# Two Loops on an SCP2 Domain: What Makes a Nanobody Fit Better?

What is the target? It is an SCP2 domain-containing protein from Thermotogota, and the chain used here may be only one domain of it. SCP2 domains are best known for binding lipids.

The target's sequence: MTAEKIARIIKEHFDEISVGDFSGTFQIIVHGETSEAFSFIFSEGKMEFAKGKIDNPDCTIETDEATFQALLEGTKRPMAAFMTGKLKVTGNLDLALKFGQMLG

The binder is a nanobody, a single antibody domain that grips with three loops, CDR1, CDR2 and CDR3. It is numbered straight along its chain.

The starting nanobody: QVQLVESGGGLVQAGGSLRLSCAASGIILGMFPVAWYRQDPGKQRALVARINPGGNTKYDDSVKGRFTISRDNAKNTVHLQMNSLKPEDTAVYYCNAYRRIGKLNYWGQGTQVTVSS

Computed backbone of the complex, before any changes:
Amino acid sequence: MTAEKIARIIKEHFDEISVGDFSGTFQIIVHGETSEAFSFIFSEGKMEFAKGKIDNPDCTIETDEATFQALLEGTKRPMAAFMTGKLKVTGNLDLALKFGQMLG
Amino acid sequence: QVQLVESGGGLVQAGGSLRLSCAASGIILGMFPVAWYRQDPGKQRALVARINPGGNTKYDDSVKGRFTISRDNAKNTVHLQMNSLKPEDTAVYYCNAYRRIGKLNYWGQGTQVTVSS
Repeated sequence: MTAEKIARIIKEHFDEISVGDFSGTFQIIVHGETSEAFSFIFSEGKMEFAKGKIDNPDCTIETDEATFQALLEGTKRPMAAFMTGKLKVTGNLDLALKFGQMLG
Repeated sequence: QVQLVESGGGLVQAGGSLRLSCAASGIILGMFPVAWYRQDPGKQRALVARINPGGNTKYDDSVKGRFTISRDNAKNTVHLQMNSLKPEDTAVYYCNAYRRIGKLNYWGQGTQVTVSS
């Protein structure tokens, strides 16, 4: 599964659920044959998605295509990926946890 | 490939017990809401019991106090303990794992439960 398809699955998920008053800016970097960057911006009960990098994100989540696919498909636990260095999180960890909780 | 396999069905007399098991390969069941559904001939599948990744459970009113759903993450299984069985519990029982993200929806092949009077 490509980085862009992974990012769009996440976008569609957030388009279908209520995020309440959750706010924050997330940079997601996915490594494959090339590295792809995506942004998820939450404000005022809405989520804005775009391809590309953003300045000074509240949280950056970095992983590879295989790991991200496994997380989405329920074949690898987030903590296992984090403990093995396959999932890297920098910035506001509290926001990263809330982001992950809303993904399921 | 993802596969769910039910076992533990069979013929039992009213008042008896059965323990259904759902074993998974290709996914981590602990990351999924997992449910047991029943199907009567000519009807849609109906929810019997559900367990969420956090451990919260829900039961159909007709089985409360008689059936218990549980999860064994080490064995990657979910179980339905069926006590005080009644003839109206006769159905095919299906294991279902559904996860909203990615719209991942998996079904087992079903196991027959027959309760004789």

Where does it sit? CDR1 lies over the target's loop from Gly74 to Arg77. CDR3 reaches across two helical stretches, one running from Ile9 to Glu16 and one around Leu71 to Glu73, and touches Leu103 near the chain's end. The site is therefore mixed: greasy side chains, exposed backbone, a positive patch at Lys76 and Arg77, and an acid at Glu16.

Everything here is computed: a model predicts each structure, and its interface score, not a laboratory assay, decides how each mutant is judged.

## The first loop and the third

What happens if Ile27 becomes Leu, Ile28 becomes Arg and Arg100 becomes Glu? In the starting design, CDR1's Ile27 only grazes the target, while its neighbor Ile28 shares a backbone-to-backbone hydrogen bond with the target's Gly74 and lies against Thr75, Lys76 and Arg77. In CDR3, Arg100 rests on His13. The mutant is computed to be strongly unfavorable, so the starting design remains the baseline. The model finds no reliable placement, so there are no new contacts to read. One plausible factor is that Arg28 brings positive charge toward Lys76 and Arg77, but three edits share this result.

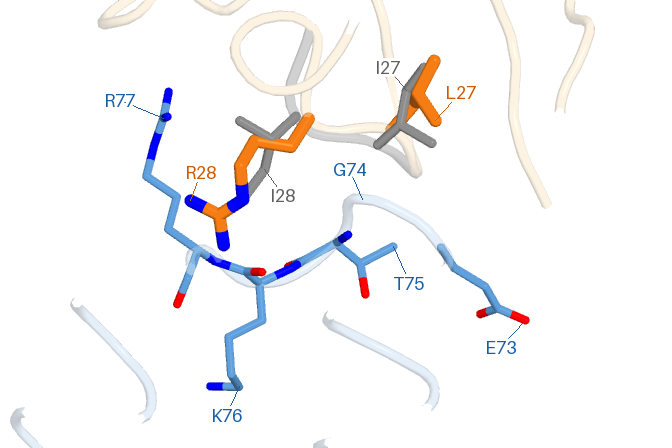
Ile28 to Arg and Ile27 to Leu (old side chains gray, new ones orange) near the target's Gly74, Lys76 and Arg77 (blue), with the mutant laid onto the baseline's pose. In every panel, a dashed line is a polar contact in that particular model; the description keeps to bonds found in a majority of the models.

Can CDR1 take Gly26 to Leu while CDR3 takes Gly102 to Met and Lys103 to His? Gly26 lies at the fringe near Thr75, Gly102 has only slight contact with Ile9, and Lys103 forms a salt bridge with Glu16. The modelled interface improves, and this mutant becomes the baseline. Met102 now covers Ile9, Leu72 and Glu73, and the binder's Arg99 gains contact with Leu72 and Gly74. His103 is left with a faint touch on Glu16, and Leu26 stays at the fringe. Met's long, greasy side chain probably suits Ile9 and Leu72, though the trio was never separated.

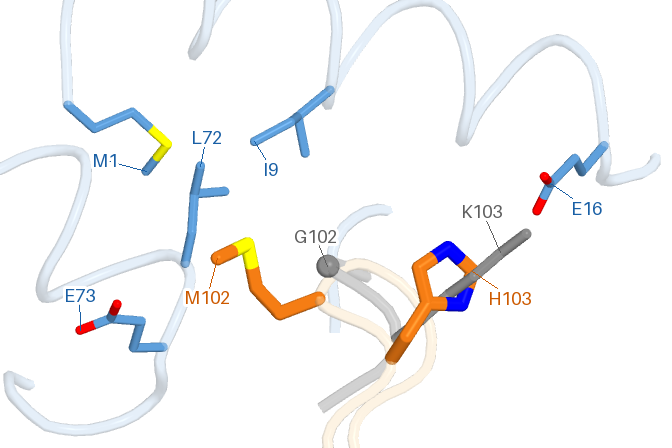
Gly102 to Met and Lys103 to His, beside the target's Ile9, Glu16, Leu72 and Glu73.

If Arg77 is positive, would an acid opposite it help? Consider Ile28 to Asp, made together with Leu104 to Thr in CDR3. Ile28 still has its backbone bond to Gly74 and its contacts with Thr75, Lys76 and Arg77; Leu104 leans on Glu73. The mutant is computed to be unfavorable, and the baseline stands. Asp28 does form a salt bridge with Arg77, but the bond to Gly74 disappears, Thr104 finds no lasting partner, and Met31 and Arg99 lose contacts too. Perhaps one charge pair doesn't repay those losses.

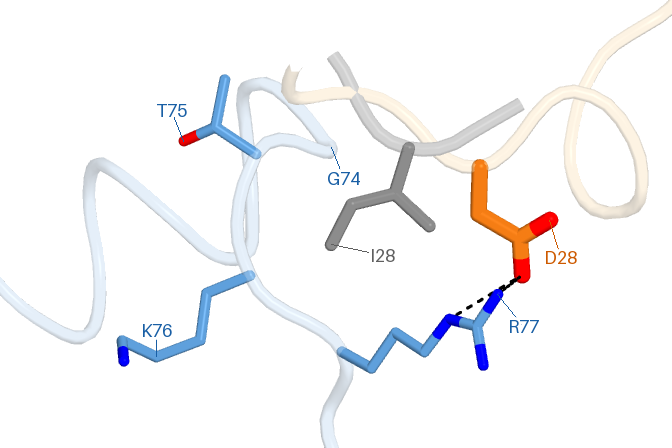
Ile28 to Asp, beside the target's Gly74, Thr75, Lys76 and Arg77.

## Around Gly74

How particular is the spot facing Gly74? Phe32, in CDR1, lies flat on that glycine, and here the edit is Phe32 to His alone. The modelled interface deteriorates, and the baseline is kept. His32 still touches Gly74, and there are even gains: Met102 reaches Met1, and Tyr106 hydrogen-bonds to the backbone of Glu73. But Met31 loses Gly74 and Lys76, and Arg99 loses Leu72. His is smaller and more polar than Phe, which may make it a poorer anchor.

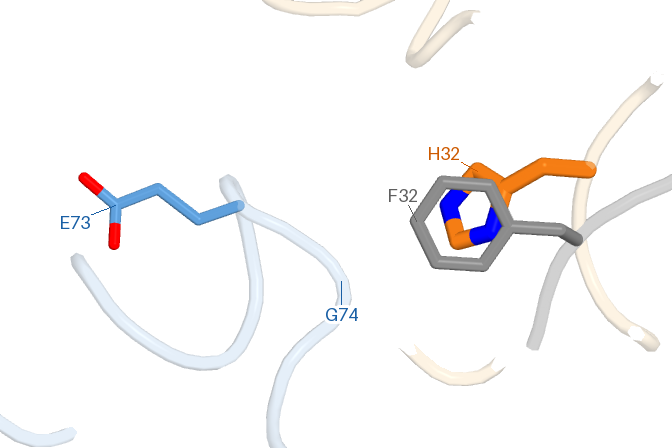
Phe32 to His, beside the target's Glu73 and Gly74.

Would more aromatic surface serve better? This mutant combines Gly30 to Phe with Phe32 to Trp. Gly30, also in CDR1, makes only passing contact with Arg77, while Phe32 covers Gly74. The pair is computed to be strongly unfavorable, and the baseline doesn't move. Yet Phe30 gains contact with Arg77, and Trp32 keeps Gly74 while adding a hydrogen bond to its backbone. Only Met31's contact with Arg77 is lost. The contacts don't explain so large a drop.

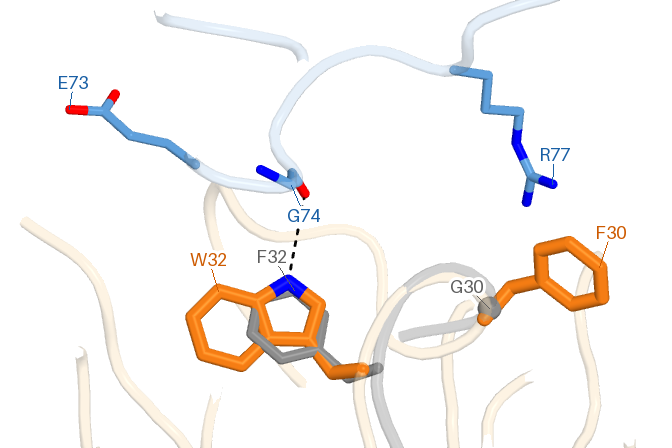
Phe32 to Trp and Gly30 to Phe, beside the target's Glu73, Gly74 and Arg77.

What does an aromatic ring at position 30 do by itself? The edit is Gly30 to Tyr, again starting from a glycine that hardly meets Arg77. The result is neutral, so the baseline carries on unchanged. Tyr30 settles against Arg77, while Met31 gives up that same residue and Arg99 lets go of Gly74. Gain and loss may simply cancel. Since Met31 loses Arg77 here as well, that loss alone is unlikely to account for the previous mutant's fall.

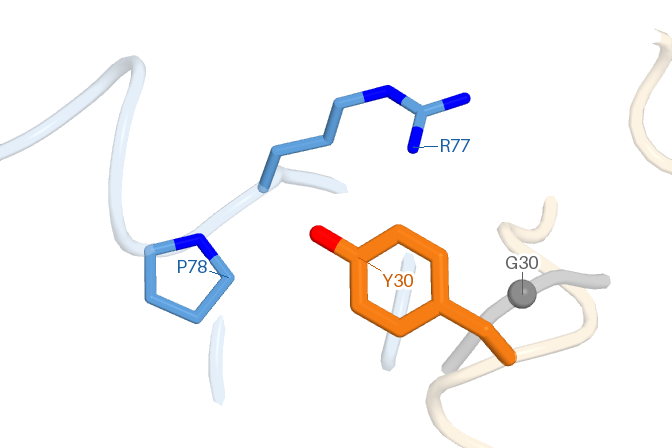
Gly30 to Tyr, beside the target's Arg77 and Pro78.

## From Arg99 to Glu16

Does CDR3 need its two neighboring arginines? Here Arg99 to Tyr and Arg100 to Ala come with Ile28 to Thr in CDR1. Arg99's side chain hydrogen-bonds to the backbone of Leu71 and Leu72 and touches Leu72, Glu73 and Gly74; Arg100 covers His13 and Ile17; Ile28 holds Gly74 through its backbone. The mutant is computed to be strongly unfavorable, and the baseline stays. No trustworthy pose emerges. Two positive charges and some greasy surface vanish together, which may matter, but the shares can't be divided.

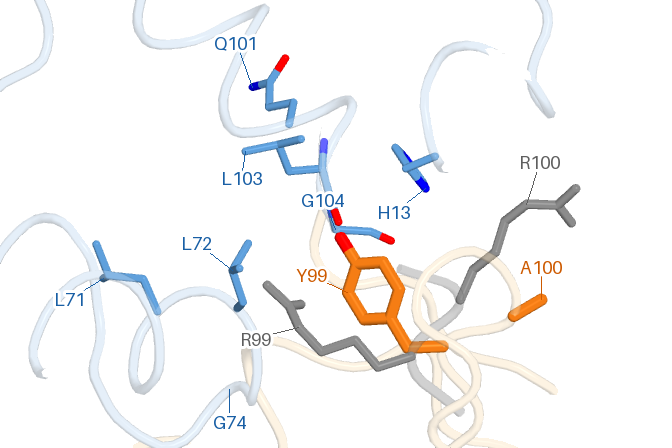
Arg99 to Tyr and Arg100 to Ala, near the target's His13, Leu71, Leu72 and Gly74, with the mutant laid onto the baseline's pose.

What if position 103 returns to lysine, through His103 to Lys, while CDR2 takes Asn52 to Glu? His103 only brushes Glu16, and Asn52 has no lasting contact with the target. The modelled interface improves, and this mutant becomes the baseline. Lys103 restores the salt bridge with Glu16, a natural match of opposite charges and a likely contributor. Glu52 still meets nothing on the target, so its part remains unknown.

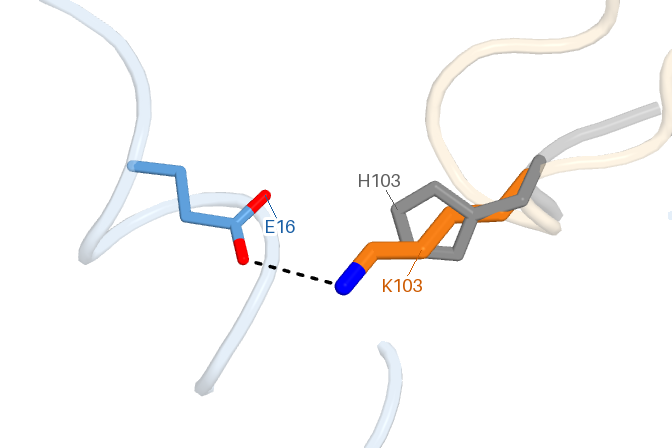
His103 to Lys, beside the target's Glu16.

## The greasy patch and its rim

Back at Phe32, which still covers Gly74, could a small polar side chain do the job? The edit is Phe32 to Asn, made alone. It is computed to be strongly unfavorable, and the baseline holds. Asn32 leaves Gly74 and has only a slight touch on Gly104; Met31 loses Gly74 and Lys76, and Arg100 loses Ile17. Asn probably offers too little greasy surface to hold this spot.

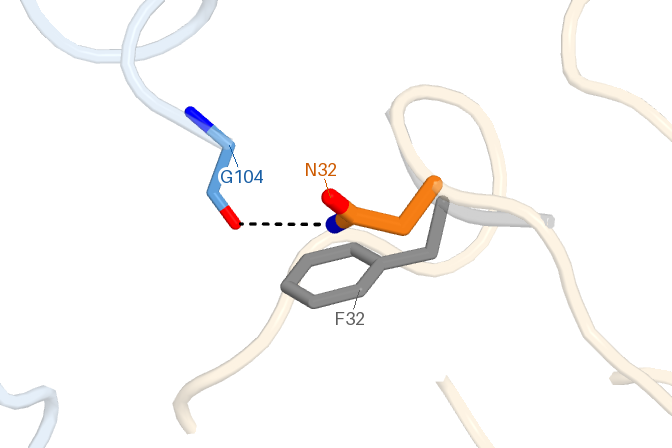
Phe32 to Asn, beside the target's Gly104, with the old binder laid onto the new pose.

Can one greasy residue stand in for another of the same size? Ile101, in CDR3, nestles among Ile9, Ile10, His13 and Leu103, and the edit is Ile101 to Leu. The modelled interface deteriorates sharply, leaving the baseline in place. Leu101 keeps His13 and Leu103 and meets Leu72, but loses Ile9 and Ile10. Nearby, Arg100 parts from Ile17 and Leu104 from Glu73. Since size and greasiness match, the different branching of the side chain may be what matters.

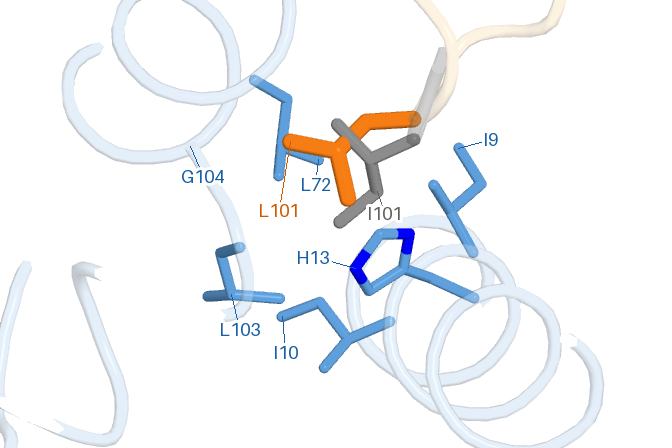
Ile101 to Leu, beside the target's Ile9, Ile10, His13, Leu72 and Leu103.

Is Arg99 valuable for its polar end or for its bulk? Arg99 to Ile, made alone, keeps some bulk but removes the charge and the hydrogen bonds. In the baseline, Arg99 bonds to the backbone of Leu71 and Leu72 and touches Gly104. The mutant is computed to be strongly unfavorable, and the baseline remains. Ile99 merely skims Leu72 and Glu73, and Ile28 and Met31 lose contacts as well. A greasy side chain can't replace those hydrogen bonds, which is the likely reason.

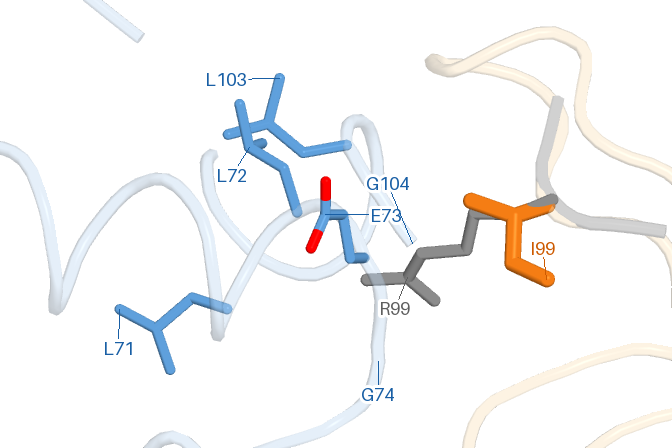
Arg99 to Ile, beside the target's Leu71, Leu72, Glu73 and Gly74.

Would a short side chain that can still hydrogen-bond do better? Arg99 to Ser is paired with Phe32 to Leu, replacing Arg99's bonds to Leu71 and Leu72 and Phe32's cover over Gly74. Again the modelled interface deteriorates sharply, and the baseline is retained. Ser99 keeps a bond to the backbone of Leu72 only, and Leu32 has just a faint touch on Glu73. Tyr106 gains a bond to Glu73's backbone, while Arg100 and Leu104 lose contacts. Ser is probably too short to do Arg's work, but the two edits aren't separated.

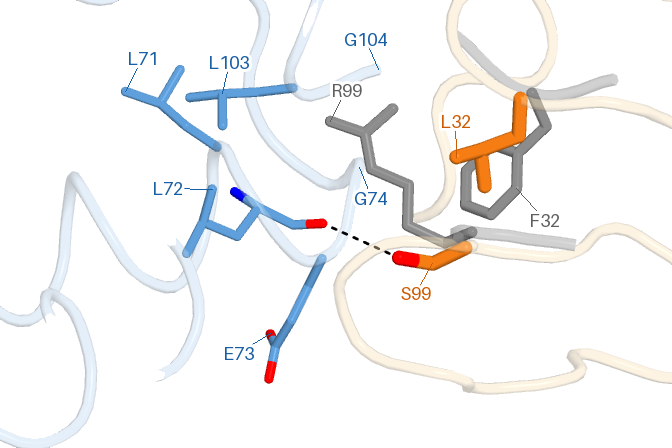
Arg99 to Ser and Phe32 to Leu, beside the target's Leu71, Leu72, Glu73 and Gly74.

## Along the first loop

Can a residue that doesn't touch the target matter? Pro33 sits in CDR1 without any steady contact, and the edit is Pro33 to Leu, made alone. The mutant is computed to be favorable and becomes the baseline. Leu33 makes no steady contact either, so the contacts offer no explanation. An indirect effect through the loop's shape is possible, since proline restricts the backbone and leucine doesn't.

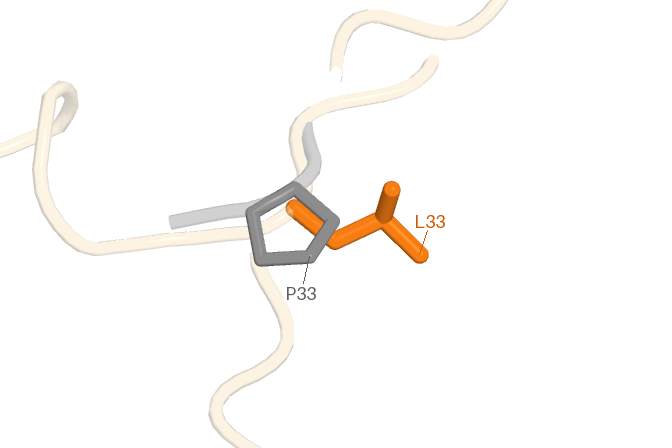
Pro33 to Leu, with no target residue close enough to be drawn.

What about a polar ring at position 28, with Ile28 to His? Ile28 still has its backbone bond to Gly74 and its contacts with Thr75, Lys76 and Arg77. The outcome is neutral, and the baseline stays. His28 preserves all of that and adds side-chain hydrogen bonds to Arg77 and to the backbone of Thr75; the binder's Asn73 also bonds to Arg77 through its own backbone. Against this, Arg99 loses Gly74 and Arg100 loses Ile17. The new polar contacts may only offset those losses.

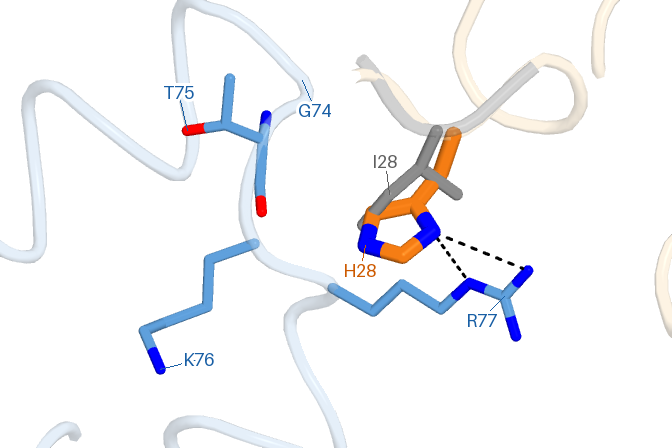
Ile28 to His, beside the target's Gly74, Thr75, Lys76 and Arg77.

If Arg100 keeps its charge but changes its shape, does anything shift? Arg100 to Lys is joined by Gly30 to Ser. Arg100 covers His13 and Ile17, and Gly30 is barely in reach of Arg77. The pair is computed to make no real difference, so the baseline is kept. Lys100 covers the same two residues and Ser30 stays marginal, though Ile101 loses Leu72. Lys shares Arg's positive charge and length, which probably explains the easy exchange.

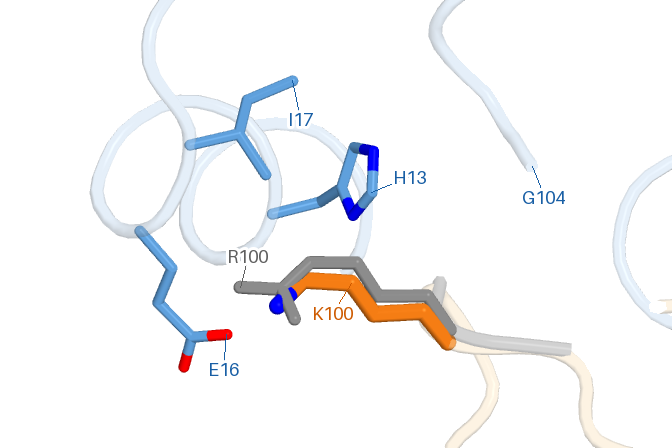
Arg100 to Lys, beside the target's His13, Glu16, Ile17 and Gly104.

## The heart of the third loop

How much can change at once where CDR3 is busiest? Arg99 to Asn, Arg100 to Tyr and Met102 to Ala are made together. Arg99 bonds to the backbone of Leu71 and Leu72 and touches Leu72, Glu73, Gly74 and Gly104; Arg100 covers His13 and Ile17; Met102 covers Ile9, Leu72 and Glu73. The mutant is computed to be strongly unfavorable, and the baseline stands. The model offers no dependable pose. Lost charge and lost greasy surface are both plausible causes.

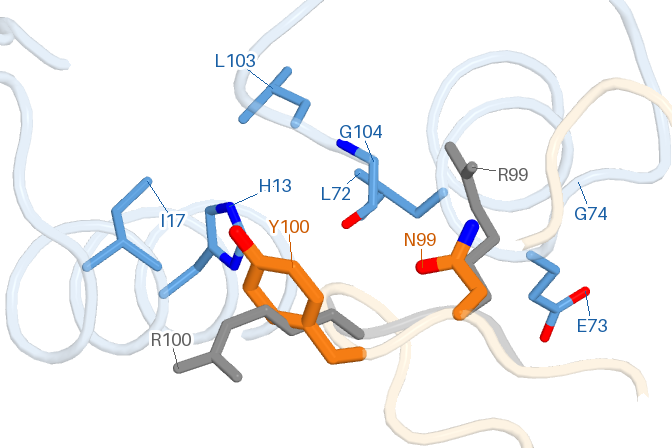
Arg99 to Asn and Arg100 to Tyr, near the target's His13, Ile17, Leu72 and Glu73, with the mutant laid onto the baseline's pose.

And if the arginines stay while their neighbors change? Ile101 to Met and Met102 to Gln come with Gly30 to Ile in CDR1. Ile101 touches Ile10, His13, Leu72, Leu103 and Gly104, and shares a backbone-to-backbone hydrogen bond with Gly104. Met102 covers Ile9, Leu72 and Glu73, while Gly30 adds little. The modelled interface deteriorates sharply, and the baseline is unchanged. Once more no clear pose appears. Polar Gln is a doubtful match for Ile9 and Leu72, but the blame can't be assigned.

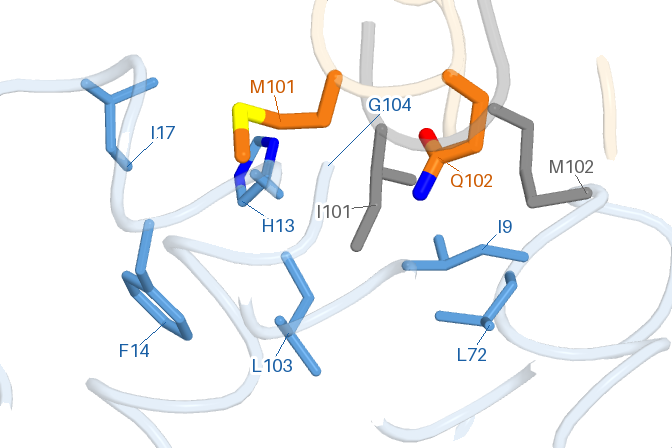
Ile101 to Met and Met102 to Gln, near the target's Ile9, His13, Leu72 and Leu103, with the mutant laid onto the baseline's pose.

So which design stands at the end? It is the Pro33 to Leu mutant, which differs from the start by Leu26, Leu33, Glu52 and Met102, with Lys103 back in place. Its modelled interface improves greatly on the starting design's.

The final nanobody: QVQLVESGGGLVQAGGSLRLSCAASLIILGMFLVAWYRQDPGKQRALVARIEPGGNTKYDDSVKGRFTISRDNAKNTVHLQMNSLKPEDTAVYYCNAYRRIMKLNYWGQGTQVTVSS

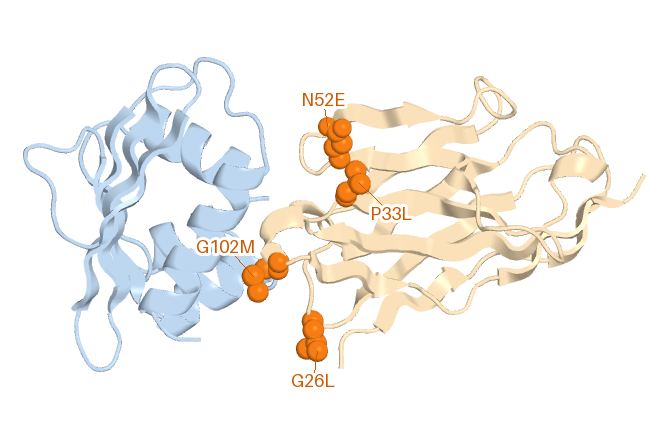
The whole final complex, target pale blue and binder pale orange, with the side chains that differ from the start shown as orange spheres.

## What this target wants from a binder

What do the predictions favor? In CDR3, they favor Arg at position 99, whose side chain bonds to the backbone of Leu71 and Leu72. Ile fails there by itself, and Tyr, Ser and Asn all appear in unfavorable combinations. Position 100 seems to want a long, positive side chain over His13 and Ile17: Lys is tolerated, while Glu, Ala and Tyr appear only in combinations that fare badly.

Position 101 favors Ile among the target's greasy residues, and even Leu is costly. Met suits position 102, beside Ile9 and Leu72, though its benefit was never isolated. Lys at position 103 can pair with Glu16, and Leu at position 104 has contact with Glu73 worth keeping, although Thr there was tested only alongside another edit.

In CDR1, position 32 favors Phe over Gly74; His and Asn are each unfavorable alone, and Trp and Leu did badly in company. Position 28 accepts Ile or His, both of which keep the backbone bond to Gly74. Asp, Arg and Thr there belong to unfavorable mutants, so a charge facing Arg77 is no sure gain. Position 30 matters less: Tyr is neutral, and so is Ser alongside Lys100.

Finally, Leu33 is predicted to help without touching the target, so contacts aren't the whole story. What should be avoided? Above all, giving up Arg99's hydrogen bonds, Phe32's cover or Ile101's fit in exchange for a new contact elsewhere.